# Mutations in a minibinder designed against a bacterial PIN domain nuclease

Target, a bacterial PIN domain nuclease: MIYLTDTNVLLGAVYRADARYSSVQVAVHKLWASGHELQTTFQNFAEFWNVSTRPANRNGFGNTSAQTDTSLRYIESLFPLLPDSPDVYPVWRQLVAKYKVLGVQVHDARLVAAMIAHNVKHILTFNVTDFQRYTDEGIEVVNPATV

Starting binder: MRRRRNLYRRASNKLVNTVDVTSDRGRTFTVYAMRRKVEGEEPIAKLAISLNGEMIGVYEFDPDEVDPESLRDPDRAKRVAREVLDNGFEDLIR

Predicted structure:
Amino acid sequence: MIYLTDTNVLLGAVYRADARYSSVQVAVHKLWASGHELQTTFQNFAEFWNVSTRPANRNGFGNTSAQTDTSLRYIESLFPLLPDSPDVYPVWRQLVAKYKVLGVQVHDARLVAAMIAHNVKHILTFNVTDFQRYTDEGIEVVNPATV
Amino acid sequence: MRRRRNLYRRASNKLVNTVDVTSDRGRTFTVYAMRRKVEGEEPIAKLAISLNGEMIGVYEFDPDEVDPESLRDPDRAKRVAREVLDNGFEDLIR
């Protein structure tokens, strides 16, 4: 099975100071040992860079761009990208209309559209609530803490 | 040495084997031997290397350096992983 790895899992995979670090290490090892693949998207890498460089007092990690570059190279080595696909936009366009998606919710819908376009059925994320409505599209939402 | 990534093509990292390997420095690592395949490119062998339940790093081989399918043999996977650890990789971790 291929699991799409959400940004909050990428952050927990590399930053030991993140409260989710332990849970992510356990989940990644269990999924790999079972022969599953963990992949991600350009959207997730862009968000990773954003949160990594955001000041610590604003829910970021306060890293310099050089520190973030090192961390992202590490994450790139662990998680292959799902490539961009021309199928993502038409799927996303249907999703936002169908679910009446508002504001920043468009970004979660775009991630689900990438999953559908690539026939990826599982998403590994701590934001279970944000993805629950998309289970009707045939995706399964997996919390790293329950792996 | 790291290979340049092809971010426009579908890629996979499929598990071939899992072995435990003790380095010259006496630390025992769990090594996930993988076959990395990018659409339209030669497959390569890749090691994801873990110590005490923490993922430490990744080593990717040049094409034709190591046949990824040969790593299904645990003794070969251990020897290949041992060489990686003992020939400088352990110095590069963290």
């Amino acid at each position: 099975m291929i699991y799409l790895t959400d940004t909050n899992v990428l952050l927990g995979a590399v930053y030991r100071a993140d409260a989710r670090y332990s849970s992510v290490q356990v989940a990644v090892h269990k999924l790999w040992a079972s022969g599953h693949e963990l992949q991600t998207t350009f959207q997730n890498f862009a968000e990773f860079w954003n949160v990594s460089t955001r000041p610590a007092n604003r829910n970021g990690f306060g890293n310099t761009s050089a520190q973030t570059d090192t961390s992202l190279r590490y994450i790139e080595s662990l998680f292959p990208l799902l490539p961009d696909s021309p199928d993502v936009y038409p799927v996303w366009r249907q999703l936002v209309a169908k679910y009446k998606v508002l504001g920043v919710q468009v970004h979660d819908a775009r991630l689900v559209a990438a999953m559908i376009a690539h026939n990826v059925k599982h998403i590994l994320t701590f934001n279970v609530t944000d993805f629950q409505r998309y289970t009707d599209e045939g995706i399964e939402v997996v919390n790293p803490a329950t792996v | 040495m790291r290979r340049r990534r092809n971010l426009y093509r579908r890629a996979s990292n499929k598990l071939v084997n899992t072995v435990d390997v003790t380095s010259d420095r006496g630390r025992t690592f769990t090594v996930y031997a993988m076959r990395r395949k990018v659409e339209g490119e030669e497959p390569i062998a890749k090691l994801a290397i873990s110590l005490n339940g923490e993922m430490i790093g990744v080593y990717e081989f040049d094409p034709d350096e190591v046949d990824p399918e040969s790593l299904r043999d645990p003794d070969r996977a251990k020897r290949v992983a041992r060489e990686v650890l003992d020939n400088g990789f352990e110095d590069l971790i963290r």

All structures and effects on binding described here are computed estimates, not measurements.

## The first strand and the terminal loops

Introducing Leu15→Gln into the binder decreased its predicted affinity. Both side chains, on the first strand, only grazed target Trp32, Ala33 and Gly35. The contacts gave no clear explanation, although a polar amide may suit this largely nonpolar patch less well than leucine.

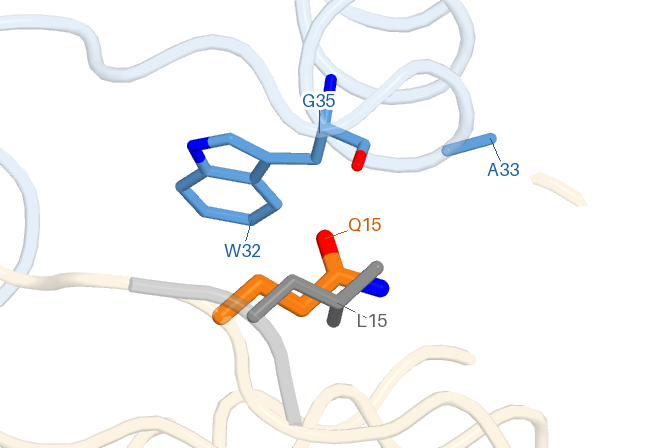
Leu15→Gln beside target Trp32, Ala33 and Gly35, with the old side chain gray, the new one orange and target residues blue. These views use one predicted model apiece and draw its polar contacts as dashes; the text follows the consensus of the predictions, so the two can differ.

Arg94→His was likely a wash for predicted binding. The C-terminal arginine had lain near the like charge of target Arg16, whereas histidine made no stable contact. Elsewhere, binder Met55 gained packing against target Leu78, and binder Leu7 lost it against target Leu81.

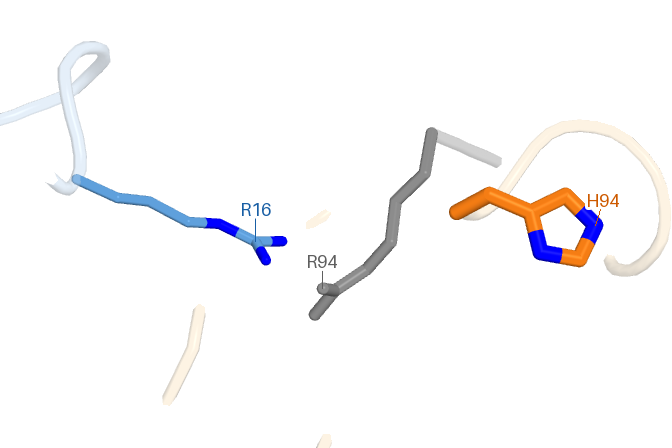
Arg94→His with target Arg16.

The Arg2→Glu variant was predicted to engage the target about as strongly as the incumbent, still the starting design. Glutamate turned a glancing contact with target Arg73 into a salt bridge, but such a pair in a terminal loop may gain little over contact with water.

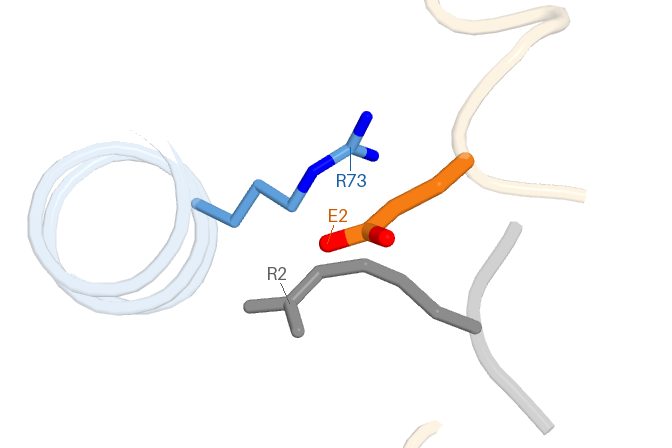
Arg2→Glu near target Arg73, with the old binder overlaid on the new pose.

## The N-terminal loop and the first and fourth strands

For Arg5→Ser/Glu54→Arg, computed binding stayed roughly put. Arg5 had packed against target Glu76 and hydrogen-bonded to its backbone; serine rested on target Leu81 instead. On the fourth strand, Glu54 had formed a salt bridge with target Arg16 and a hydrogen bond with target Tyr21. Arginine lost both and brought like charges together, yet packed against both residues. The two mutations may have offset each other.

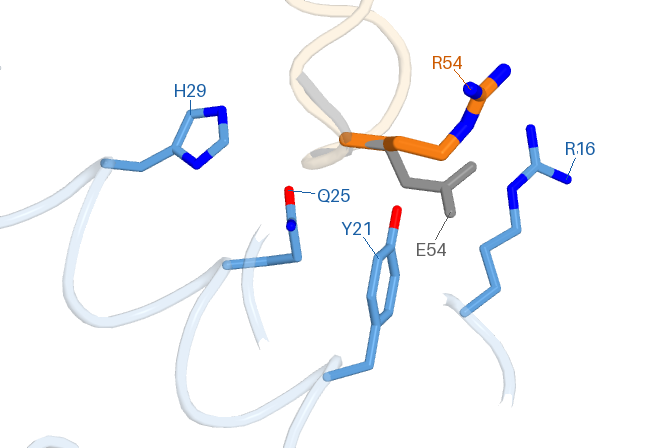
Glu54→Arg with target Arg16, Tyr21, Gln25 and His29.

With Arg5→Tyr/Ile56→Leu introduced, predicted affinity rose, and this variant became the incumbent. Tyr5 packed against target Glu76 and hydrogen-bonded to it. Leu56, like isoleucine, only brushed target Tyr74, and now Arg16 too. Binder Arg94 also settled against target Val14, Arg16 and Tyr74. The added packing may have helped, but neither mutation was tested alone.

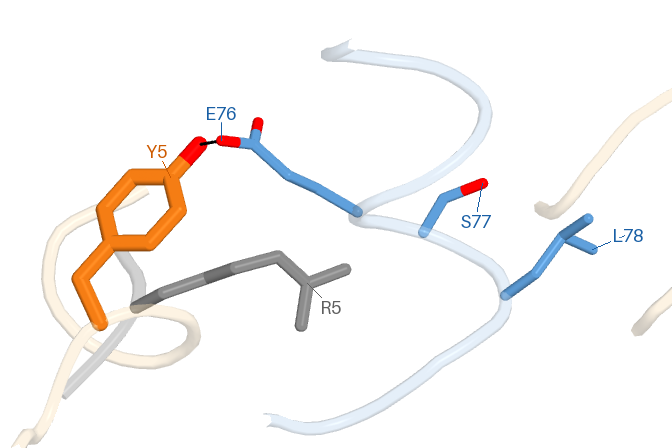
Arg5→Tyr with target Glu76, Ser77 and Leu78.

Asn13→Ala/Leu56→Tyr yielded a far looser binder in the prediction. Asn13 had made a backbone hydrogen bond to target Glu37 and packed against target Pro80; alanine merely packed against Glu37. The bulkier Tyr56 skimmed target Tyr74, Ser77 and Leu78. The pose shifted, binder Met55 changed partners, and binder Lys46 lost its hydrogen bond to the target's Ser77 backbone. Either mutation could have been responsible.

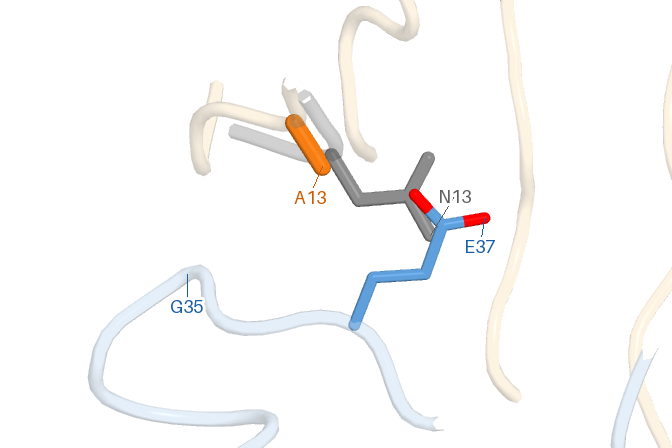
Asn13→Ala near target Gly35 and Glu37, with the old binder overlaid on the new pose.

Introducing Leu7→Ala left predicted affinity essentially unchanged. The main-chain hydrogen bond between this loop position and target Asp84 survived, as it needs no particular side chain. Binder Tyr5 gained contacts with target Phe45 and the Glu76 backbone, without net benefit.

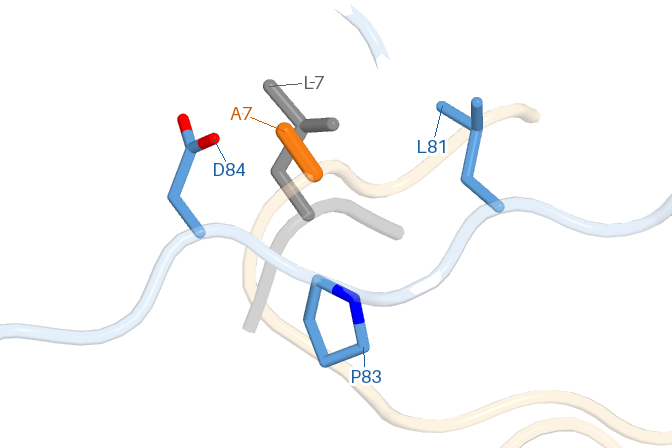
Leu7→Ala with target Leu81, Pro83 and Asp84.

Leu15→Phe was likely a setback for predicted binding. Leucine had packed against target Ala33 in the incumbent, whereas the ring lay against target Trp32 and Gly35. Binder Lys14 gained a salt bridge with target Glu37, but binder Asn13 lost its backbone bond to that residue. Given the glutamine result, this site appeared to prefer leucine's shape as well as its nonpolar character.

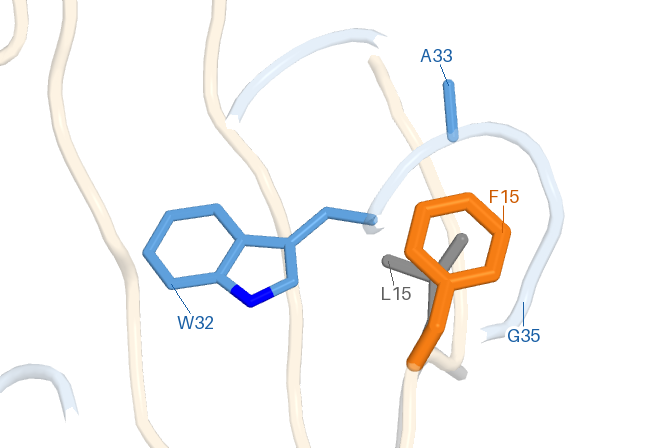
Leu15→Phe with target Trp32, Ala33 and Gly35.

The Lys14→Asn/Val58→Leu variant was predicted to engage the target far less strongly than the incumbent. Asn14 hydrogen-bonded to target Glu37, which lysine had only grazed. Leu58 extended valine's packing on target Ser77 to Tyr74 and Leu78. However, binder Asn13 lost its backbone bond to Glu37, and binder Tyr32 lost contact with target Ala33. The new contacts may have come at the cost of the sheet's overall fit.

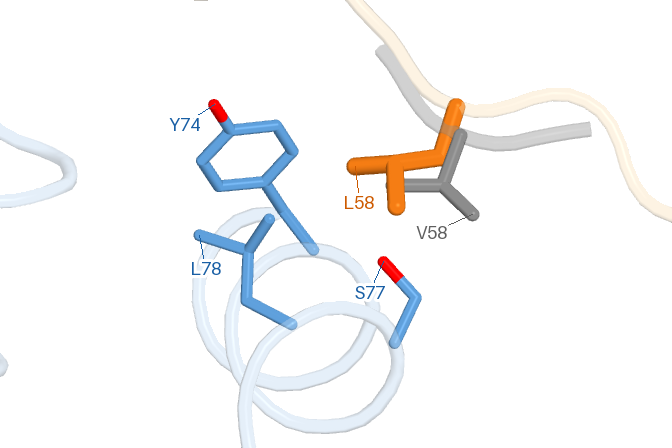
Val58→Leu with target Tyr74, Ser77 and Leu78.

## The terminal loops and the third and fourth strands

For Arg94→Tyr, computed binding went down. In this incumbent, Arg94 hydrogen-bonded to the target's Val14 backbone and packed against target Val14, Arg16 and Tyr74, while tyrosine found no lasting partner. Histidine had probably been tolerated earlier because the arginine had not yet acquired these contacts.

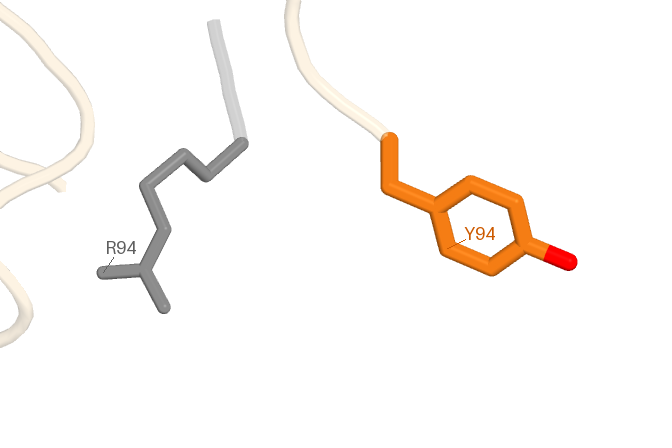
Arg94→Tyr, with the old binder overlaid on the new pose and no target residue near enough to draw.

With Tyr5→Asp introduced, predicted affinity held about steady. Aspartate gave up the hydrogen bond and packing with target Glu76 and only brushed target Leu81. The contacts did not explain this tolerance, which cautioned against crediting tyrosine alone for the earlier gain.

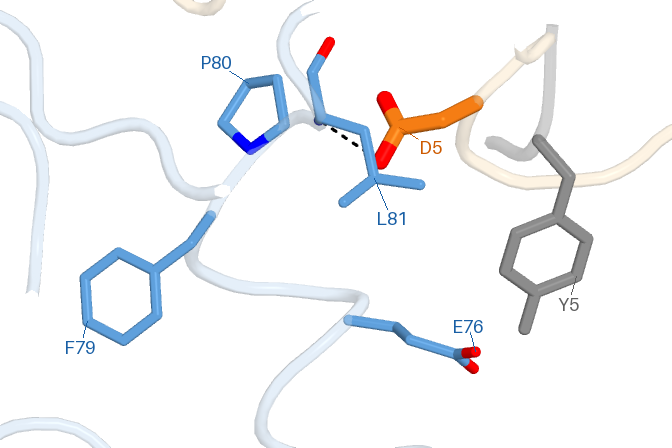
Tyr5→Asp with target Glu76, Phe79, Pro80 and Leu81.

Ala48→Ile yielded a binder predicted to be about equivalent to the incumbent. On the third strand, isoleucine kept alanine's packing against target Trp32 and also reached target Leu78, while binder Asn13 and Met55 gained contacts. The site seemed to have room for a larger nonpolar group without rewarding it.

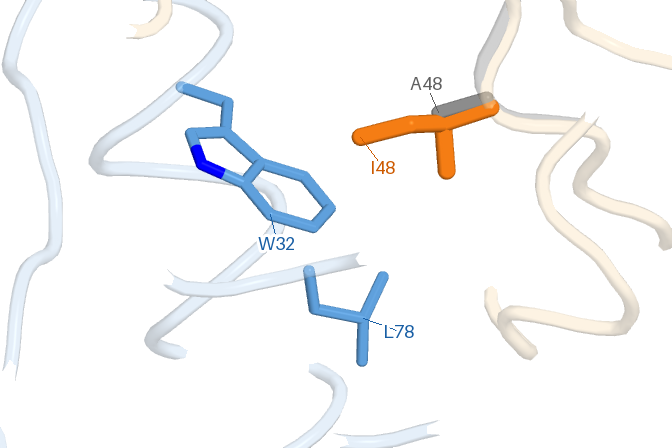
Ala48→Ile with target Trp32 and Leu78.

Introducing Glu54→Gly/Arg94→Met sharply decreased predicted affinity. Glycine lost the salt bridge to target Arg16 and the hydrogen bond and packing with target Tyr21, and methionine kept none of Arg94's contacts. Both anchors near Arg16 were thus removed together, and their shares could not be separated. Binder Asn13 again lost its backbone bond to target Glu37.

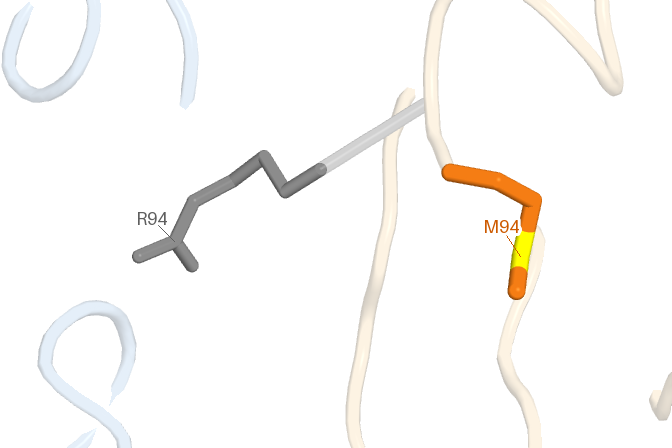
Arg94→Met, with the old binder overlaid on the new pose and no target residue close enough to show.

## The first and fourth strands and the N-terminal loop

Thr18→Ile was likely an improvement in predicted binding and was carried forward. Threonine, on the first strand, had made no stable target contact, whereas isoleucine packed against target Ala33. Isoleucine retains the β-branching that suits a strand, and its longer, nonpolar side chain plausibly covered the alanine's methyl group better.

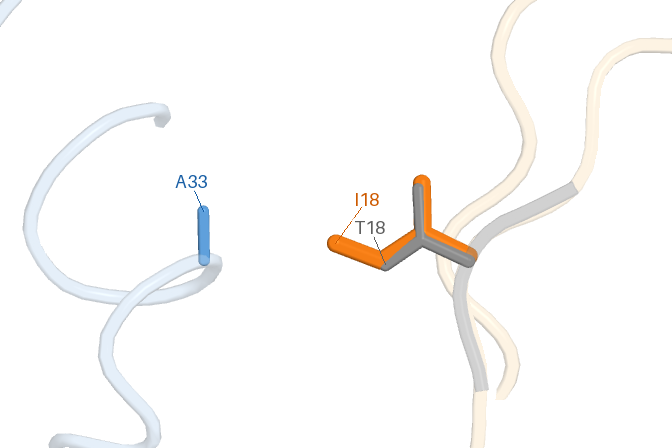
Thr18→Ile with target Ala33.

The Glu54→Phe variant was predicted to engage the target much less strongly than the incumbent. The ring still packed against target Tyr21 but could neither hydrogen-bond to it nor pair with target Arg16. Since arginine had been tolerated here alongside Arg5→Ser, the site may need a long, polar side chain more than a negative charge as such.

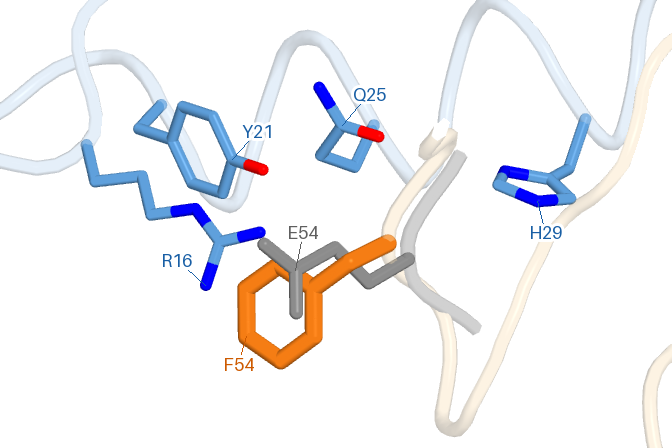
Glu54→Phe with target Arg16, Tyr21, Gln25 and His29.

For Leu7→Tyr, computed binding went up, and the mutation was kept. Leucine had packed against target Leu81 and shared a main-chain hydrogen bond with target Asp84, whereas tyrosine only grazed these residues and Pro83. However, binder Tyr5 gained hydrogen bonds to the backbone of target Phe79 and Leu81, and binder Arg10 gained one to target His118. The benefit was therefore probably indirect, arising from a resettled loop.

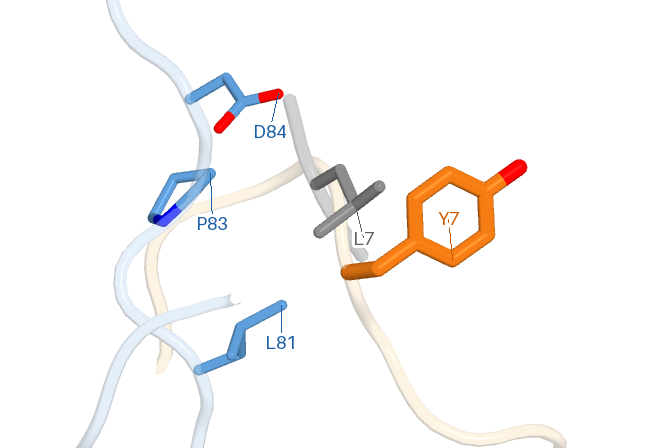
Leu7→Tyr with target Leu81, Pro83 and Asp84.

## The interface as a whole

The best design carried Arg5→Tyr/Leu7→Tyr/Thr18→Ile/Ile56→Leu. It was predicted to bind far better than the starting design, with a confidently modelled interface.

Final binder: MRRRYNYYRRASNKLVNIVDVTSDRGRTFTVYAMRRKVEGEEPIAKLAISLNGEMLGVYEFDPDEVDPESLRDPDRAKRVAREVLDNGFEDLIR

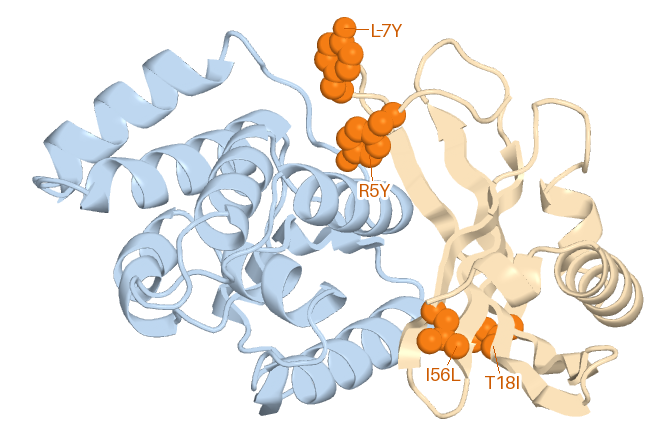
The final complex, with the target pale blue, the binder pale orange and the side chains that differ from the start as orange spheres.

The predictions favored a binder sheet laid against target His29, Trp32 and Ala33. Binder Tyr32, Met34, Ala48, Ser50 and Met55 covered this surface, although of these only Ala48 was varied. Near target Ala33, the favored side chains were aliphatic: isoleucine at binder position 18, and leucine rather than glutamine or phenylalanine at 15. Binder Ala11 and Asn13 made backbone hydrogen bonds to target Gln39 and Glu37, and every variant that lost the latter bond fared worse.

Around target Arg16 and Tyr21, the predictions favored a long, polar residue at binder position 54, with glutamate the best supported, and arginine at 94 despite the nearby like charge. In the N-terminal loop they favored Tyr7, with binder Tyr5 and Arg10 hydrogen-bonding to the target, although position 5 had earlier accepted varied side chains.

They argued against aromatic residues at binder positions 15, 54 and 94. They also disfavored larger side chains at 56 and 58, though these were tested only alongside other mutations. An extra salt bridge or packing contact was often not enough to raise predicted affinity, particularly when existing contacts were lost.